# Designing a minibinder against a PA2169 family helical bundle

A tyrosine on a loop marked this site on the target, a PA2169 family four-helix-bundle protein. Beside it lay a largely nonpolar helical surface bordered by charged side chains. All structures and outcomes here came from computation, and no affinity was measured.

Target sequence: MTQRDALIKTLNDLTEVCKDGEYGFHLCAEHAKARDVKASLEIRSEECRASAIALQAQVADLGGTPESGGTARGALHRGWVAIRSALARYDDLAMLEECERGEDIAVARYADALAKDLPVDMRALVEAQYQGVQRNHAKVKAMRDALRAAT

Starting binder, 66 residues: QNEADKELKKVARELIADLFKKNPEAEKLYKSGDDEALIAAVRESTGGNIFAAFIVRIYLKYFRKQ

Predicted starting complex, target first:
């Protein structure tokens, strides 16, 4: 694998994370009952969308094919109805517990990308997005913990 | 609601089947009923996709035994 191809793969792996977050947090926000939970998750969905666009632009600039979908594009791409059916059985606390587990993996994916040798401008972009994932992970934990304390 | 549950079962079975293709050892987790380990394996195989985890968790809890 060439250095350029390795960069494209790294950026597309993160694009995949962001697209999953964009769709995931949007659907969780639609489902959430608590207003502050809805607002926080929708903001994160919009951040994931913007992050994906920035990564996709970098992939295109490298001459690669930007990742356009998430990791479960096969089964889950057709599974919109399945996702809504599953969410119907989640309250806000259970949903946030699963969101936190997903974000834990997203944090690790960004850390792995930053451990690689990235050009300075790409490193700055990925570092800024990593800080965003870390902030959202902490926010999701705080909302989960607040709901645990209230129940 | 029956139609939504049918779709959930179908997608969950596809996700689990895809996991078994990638990691045959996961079939042992399914057969032993180690649901949290199986869900973690699904989460890992989908790169942290929270929807895959949502769907499989509900499938294992409510529909595998029906």
């Amino acid at each position: 694998m060439t250095q350029r191809d390795a960069l494209i793969k790294t950026l597309n792996d993160l694009t995949e994370v962001c697209k999953d977050g964009e769709y995931g947090f949007h659907l969780c926000a639609e489902h959430a009952k608590a207003r502050d939970v809805k607002a926080s998750l929708e903001i994160r969905s919009e951040e994931c969308r913007a992050s994906a666009i920035a990564l996709q632009a970098q992939v295109a600039d490298l001459g690669g094919t930007p990742e356009s979908g998430g990791t479960a594009r096969g089964a889950l791409h057709r599974g919109w109805v399945a996702i809504r059916s599953a969410l119907a059985r989640y309250d806000d606390l259970a949903m946030l517990e699963e969101c936190e587990r997903g974000e834990d993996i997203a944090v690790a994916r960004y850390a792995d990308a930053l451990a690689k040798d990235l050009p300075v401008d790409m490193r700055a972009l990925v570092e800024a997005q990593y800080q965003g994932v870390q902030r959202n992970h902490a926010k999701v934990k705080a909302m989960r913990d607040a709901l645990r304390a209230a129940t | 609601q029956n139609e939504a549950d049918k779709e959930l079962k179908k997608v969950a079975r596809e996700l689990i089947a895809d996991l078994f293709k990638k990691n045959p050892e996961a079939e042992k987790l399914y057969k032993s009923g180690d649901d949290e380990a199986l869900i973690a394996a699904v989460r890992e195989s989908t790169g942290g996709n929270i929807f895959a985890a949502f769907i499989v968790r509900i499938y294992l809890k409510y529909f595998r035994k029906q």

Every swap was made in the binder, and each mutant was compared with the parent sequence, meaning the best design up to that point.

## Binder helices 1, 3 and 4

With tyrosine in place of Glu14 and lysine in place of Ile50, the modelled complex appeared far less stable. Glu14 had formed a salt bridge with target Arg78, and Ile50 had rested on target Gly24 and Gly102. No reliable pose emerged, but burying lysine against glycines, which offer no countercharge, was a plausible cost.

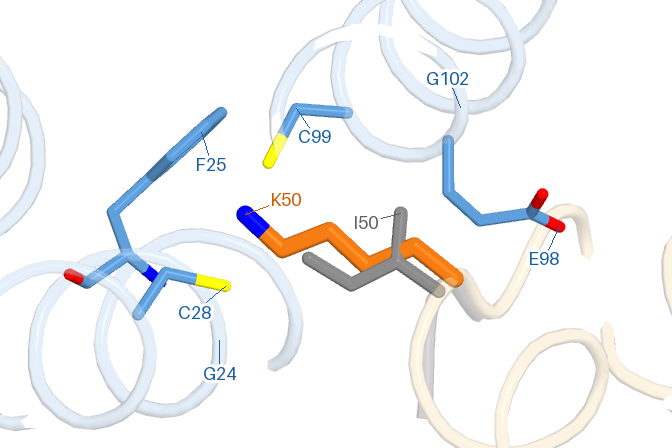
Lysine (orange) in place of Ile50 (gray), overlaid on the parent pose near target Gly24 and Gly102 (blue). Throughout, dashed lines are the polar contacts of just the one model drawn; a bond that most other predictions lack is treated as absent in the text.

Arginine in place of Ile39, glutamate in place of Arg43 and glycine in place of Ala52 made a poorer predicted binder. Arg43 had paired with target Glu98, so reversing its charge may have brought repulsion, while glycine may have loosened helix 4. The mutant's placement was uncertain.

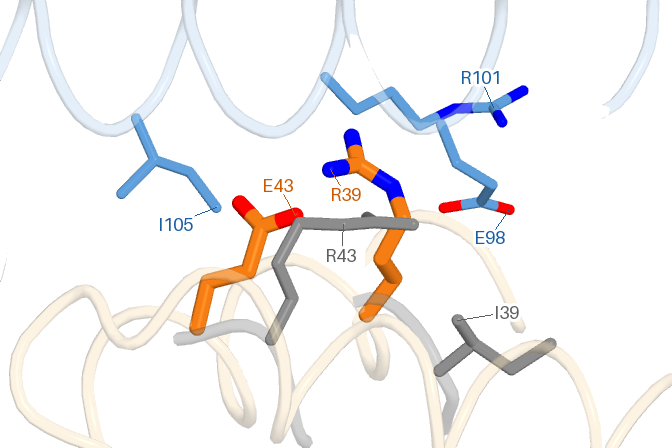
Glutamate in place of Arg43 and arginine in place of Ile39, near target Glu98, Arg101 and Ile105.

Given alanine in place of Glu7, the binder was expected to bind less readily. Glu7 had leaned on target Val81, but without a dependable new pose the contacts did not explain the loss.

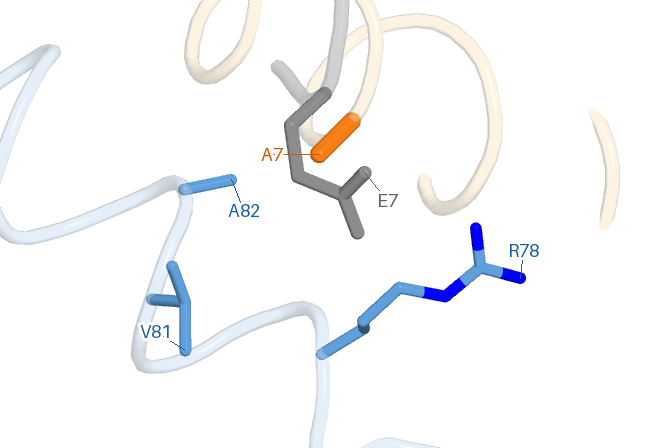
Alanine in place of Glu7, near target Arg78, Val81 and Ala82.

Carrying tryptophan in place of Glu44 and glutamate in place of Phe63, the complex was computed to be less stable. Glu44 had only grazed target Ile105, whereas Phe63 had lain against target Arg89. The new contacts were unresolved.

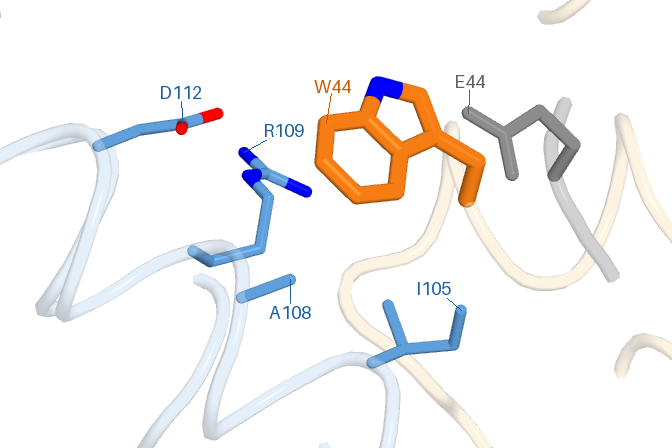
Tryptophan in place of Glu44, near target Ile105 and Arg109.

Glutamate in place of Phe63, alone, made a poorer predicted binder. Although no trustworthy pose resulted, this suggested that a ring against target Arg89 was worth more than an opposite charge. Arginine offers a flat surface for packing as well as a charge.

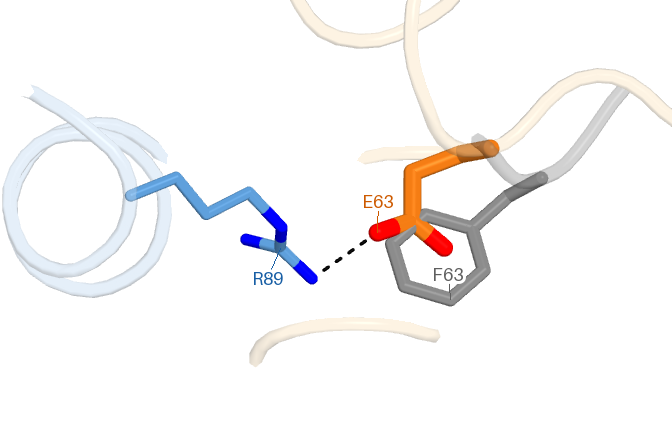
Glutamate in place of Phe63, beside target Arg89.

With tryptophan in place of Glu7, serine in place of Asn49 and leucine in place of Phe63, the binder was predicted to bind far less readily. The old residues had touched target Val81, hydrogen-bonded to target Asp20 and rested on target Arg89, respectively. The mutant could not be placed reliably, and any of the swaps could have contributed.

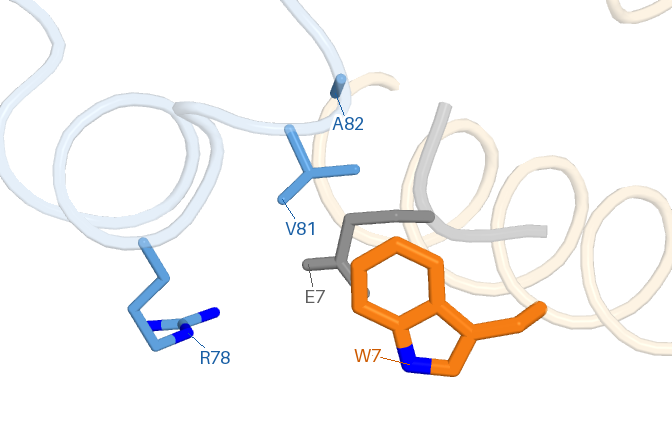
Tryptophan in place of Glu7, overlaid on the parent pose near target Arg78 and Val81.

Phenylalanine in place of Arg43, methionine in place of Ala53 and tyrosine in place of Phe54 left the modelled complex far less stable. Arg43's salt bridge to target Glu98 became impossible. The pose was uncertain, but larger side chains may also have crowded the area where Phe54 had met target Leu87, Tyr90 and Met95.

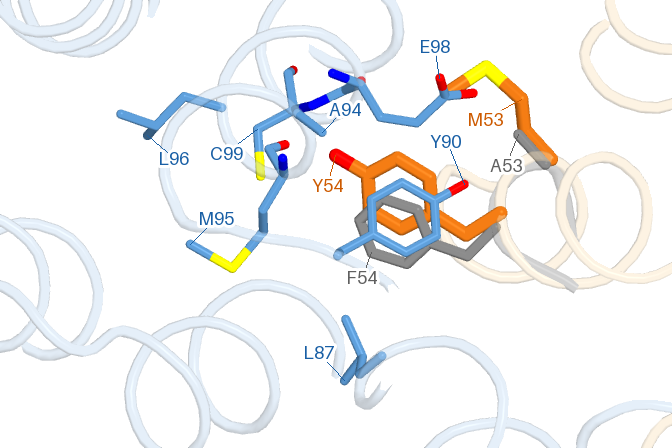
Tyrosine in place of Phe54 and methionine in place of Ala53, overlaid on the parent pose near target Leu87, Tyr90 and Glu98.

Serine in place of Ala52 and glutamine in place of both Ile55 and Tyr62 made a far poorer predicted binder. Ile55 had covered target Ala82 and Ile83, and Tyr62 had lain along target Arg89. Polar glutamine probably suited this packing badly, though no firm pose showed it.

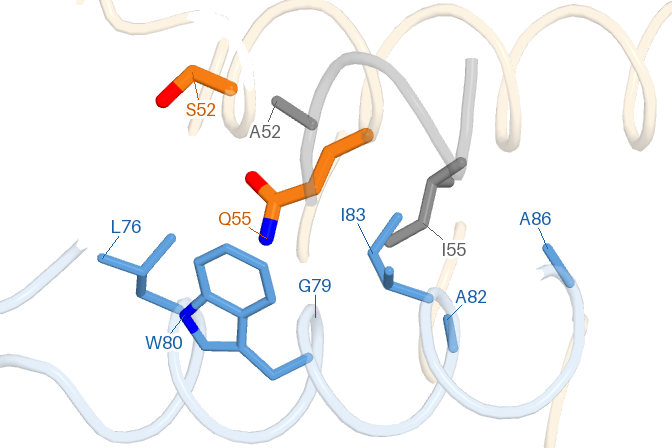
Glutamine in place of Ile55 and serine in place of Ala52, near target Leu76, Ala82 and Ile83.

Given glutamate in place of Lys61, the binder was expected to bind less readily. Lys61 had no lasting target contact and the mutant had no reliable pose, so contacts offered no explanation.

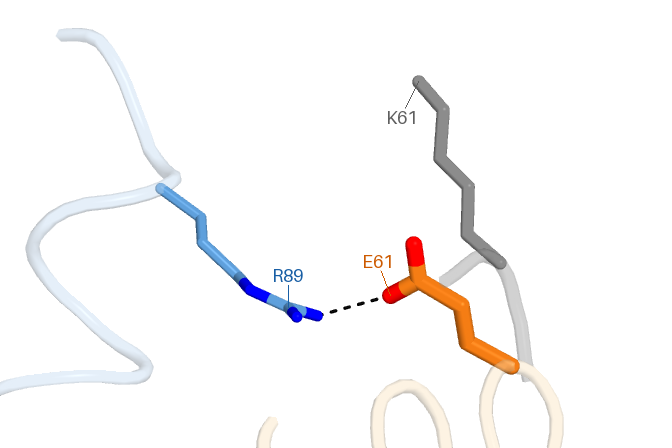
Glutamate in place of Lys61, with target Arg89.

## The binder's loop at position 47 and the helical faces

With isoleucine in place of Leu8, asparagine in place of Gly47 and threonine in place of Ile58, the modelled complex appeared more stable, and this mutant became the parent sequence. Thr58 traded packing on target Ala86, Arg89 and Tyr90 for a hydrogen bond to that tyrosine. Ile8 kept only target Ala82, and position 47 lost its backbone hydrogen bond to target Arg109. The new bond may have helped, but no swap was tested alone.

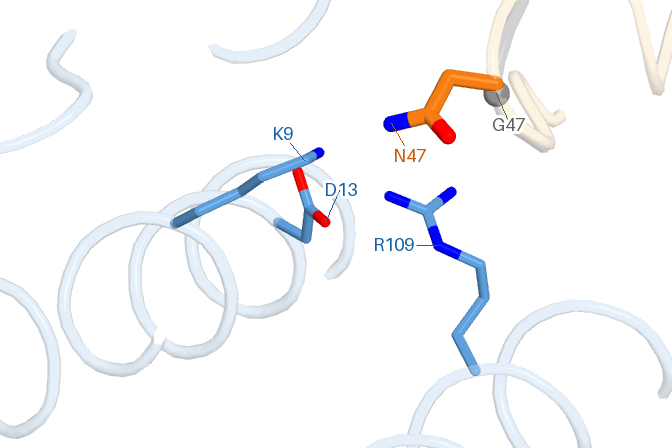
Asparagine in place of Gly47, with the old binder overlaid on the new pose, near target Lys9, Asp13 and Arg109.

Glutamate in place of Asn47 and histidine in place of Phe54 made a far poorer predicted binder. Phe54 had nestled among target Leu87, Tyr90 and Glu98, where a more polar ring probably fitted badly. Glu47 might also have repelled target Glu16, but the geometry was unresolved.

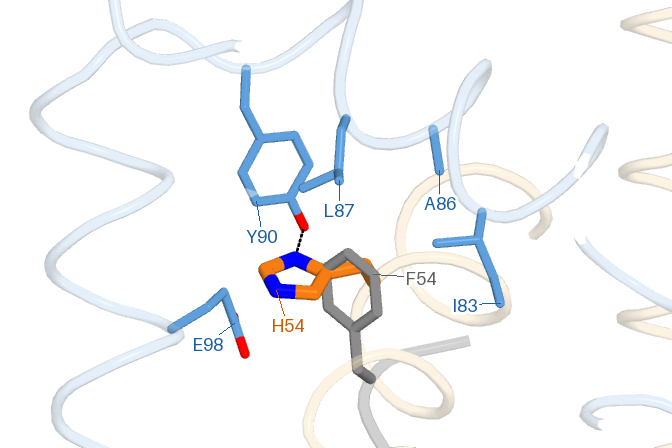
Histidine in place of Phe54, near target Leu87, Tyr90 and Glu98.

With alanine in place of Glu7 and leucine in place of both Glu14 and Ala52, the binder was predicted to bind less readily. Ala7 packed against target Val81 and Ala82, but the leucines only brushed the target. Losing Glu14's salt bridge to target Arg78 was a likely cost, although Ala7 alone had also been unfavorable earlier.

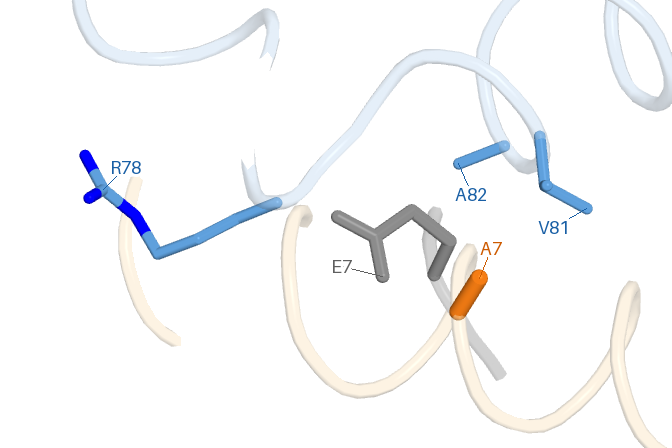
Alanine in place of Glu7, beside target Arg78, Val81 and Ala82.

Carrying glutamate in place of Ala4 and glycine in place of Asn47, the modelled complex appeared about as stable, and the parent sequence stayed. Glu4 reached target Ser85, and binder Glu7 gained a salt bridge to target Arg78, while Gly47 only skimmed target Arg109. The added contacts brought no net gain.

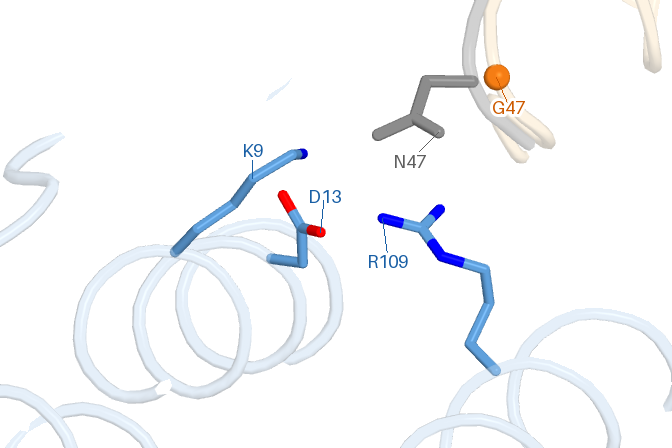
Glycine in place of Asn47, near target Lys9, Asp13 and Arg109.

Tyrosine in place of Ile8 and glycine in place of Phe54 made a far poorer predicted binder. Glycine removed the side chain lying against target Leu87 and Tyr90, and it generally weakens helices. Tyrosine may have been too bulky against target Ala82. No dependable pose distinguished these explanations.

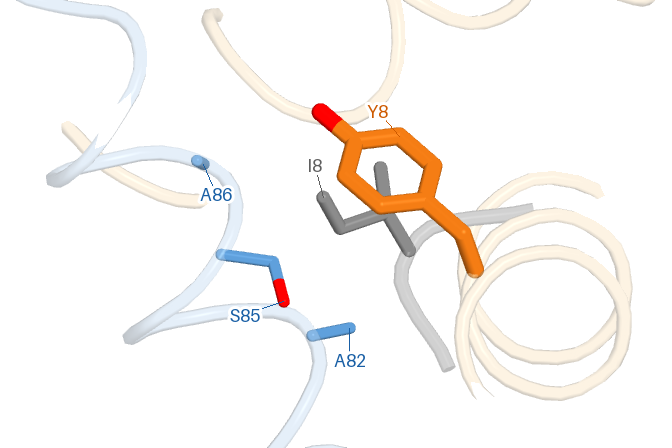
Tyrosine in place of Ile8, near target Ala82, Ser85 and Ala86.

## The charged border at target Glu98 and Arg89

Given glycine in place of Asn47, lysine in place of Arg57 and asparagine in place of Tyr62, the binder was expected to bind less readily. Lys57 lay on target Tyr90 without arginine's salt bridge to target Glu98, and Asn62 scarcely reached target Arg89. Since Gly47 had appeared in a neutral mutant, these two losses were the likelier causes.

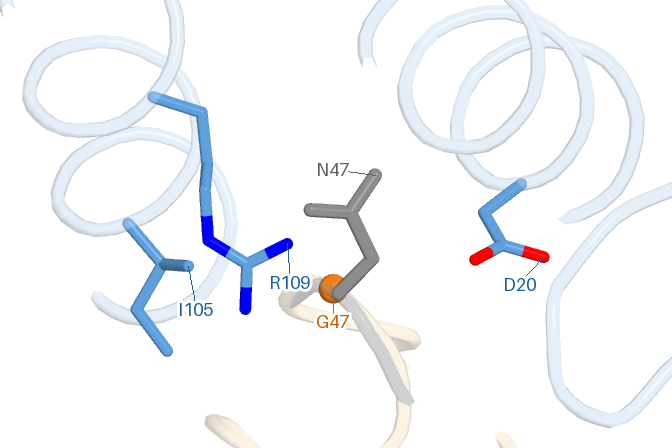
Glycine in place of Asn47, with the old binder overlaid on the new pose, near target Asp20, Ile105 and Arg109.

With glycine in place of Asp5, the computed complex appeared about as stable, and the swap was not kept. A salt bridge to target Arg89 vanished at little apparent cost, perhaps because water competes well for ion pairs at an interface's edge.

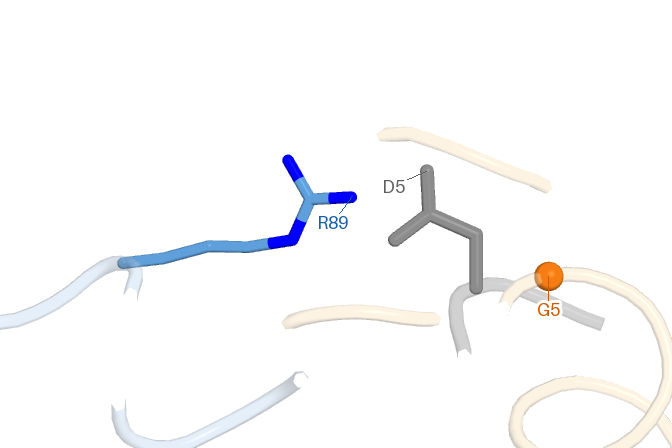
Glycine in place of Asp5, beside target Arg89.

## The nonpolar surface beneath binder helix 4

Leucine in place of Phe51 made a far better predicted binder, which became the parent sequence. Leucine retained the ring's contacts with target Gly24, Leu76 and Ile83 and added target Tyr23 and Leu27. This single swap suggested that a branched side chain fitted between the target's helices better than a broad, flat ring.

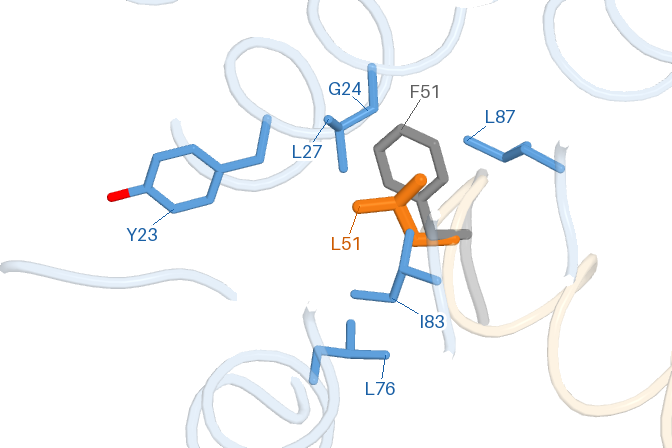
Leucine in place of Phe51, with the old binder overlaid on the new pose, among target Tyr23, Gly24, Leu27, Leu76 and Ile83.

With leucine in place of Phe54 and valine in place of Ile55, the binder was predicted to bind more readily, and both swaps were carried forward. Leu54 gave up target Met95 but kept its other packing and gained a backbone hydrogen bond to target Tyr90, while binder Thr58 lost its bond there. Val55 held target Ile83 and released target Ala82, which binder Val11 now touched. Smaller side chains may have let helix 1 settle closer.

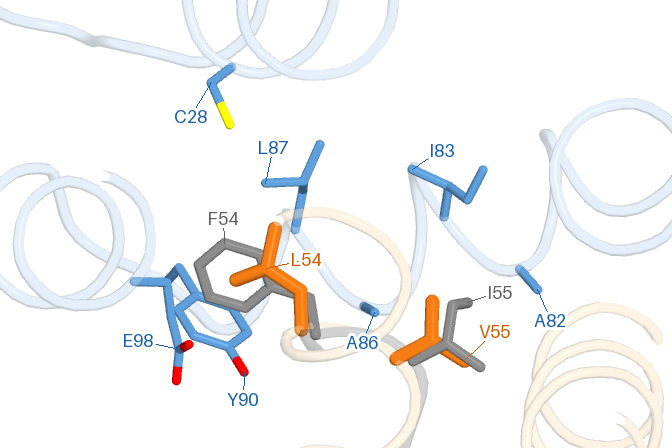
Leucine in place of Phe54 and valine in place of Ile55, near target Ala82, Ile83, Leu87 and Tyr90.

Carrying valine in place of Ile50, phenylalanine in place of Leu54 and isoleucine in place of Val55, the modelled complex appeared about as stable, so the parent sequence stayed. Val50 exchanged target Phe25 for target Gly24 and Cys28, and positions 54 and 55 regained their earlier contacts. Binder Asn47 gained hydrogen bonds to target Glu16 and Asp20. Trimming position 50 may have offset the restored bulk.

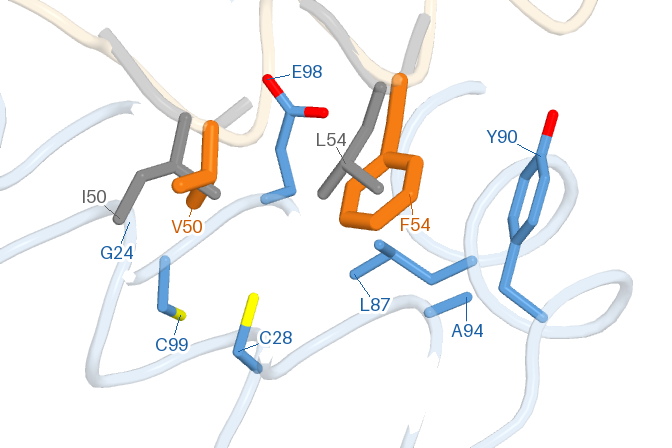
Phenylalanine in place of Leu54 and valine in place of Ile50, near target Gly24, Cys28, Leu87 and Tyr90.

## The whole interface

The best design carried Ile8, Asn47, Leu51, Leu54, Val55 and Thr58, and was predicted to bind far better than the starting binder.

Its sequence: QNEADKEIKKVARELIADLFKKNPEAEKLYKSGDDEALIAAVRESTNGNILAALVVRTYLKYFRKQ

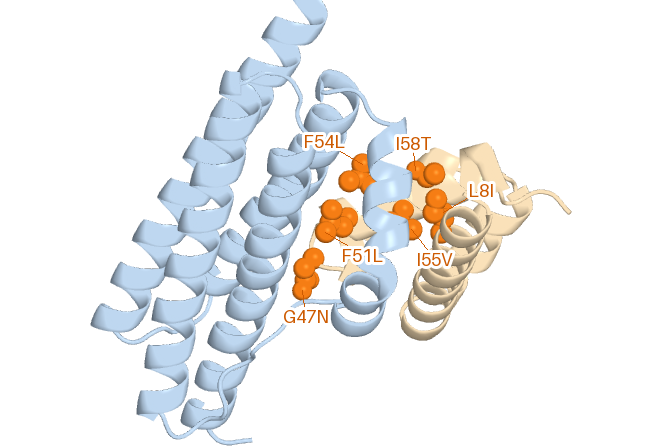
The final complex, with the target pale blue, the binder pale orange and side chains changed from the start as orange spheres.

The predictions favored a nonpolar core on binder helix 4, most clearly leucine at 51. They accepted isoleucine or valine at 50 and 55, and leucine or phenylalanine at 54. Mutants with polar or charged residues in this core, or glycine at 54, fared far worse, though each carried other swaps too.

Around the core, the favored designs kept binder Arg43 and Arg57 paired with target Glu98, binder Glu14 with target Arg78, and binder Asn49 hydrogen-bonded to target Asp20. They also kept aromatic rings at 62 and 63 against target Arg89, whereas binder Asp5's salt bridge seemed dispensable. Single swaps argued against alanine at 7 and glutamate at 61 or 63. Overall, the predictions favored compact, well-fitted nonpolar side chains in the center, with these surrounding contacts preserved.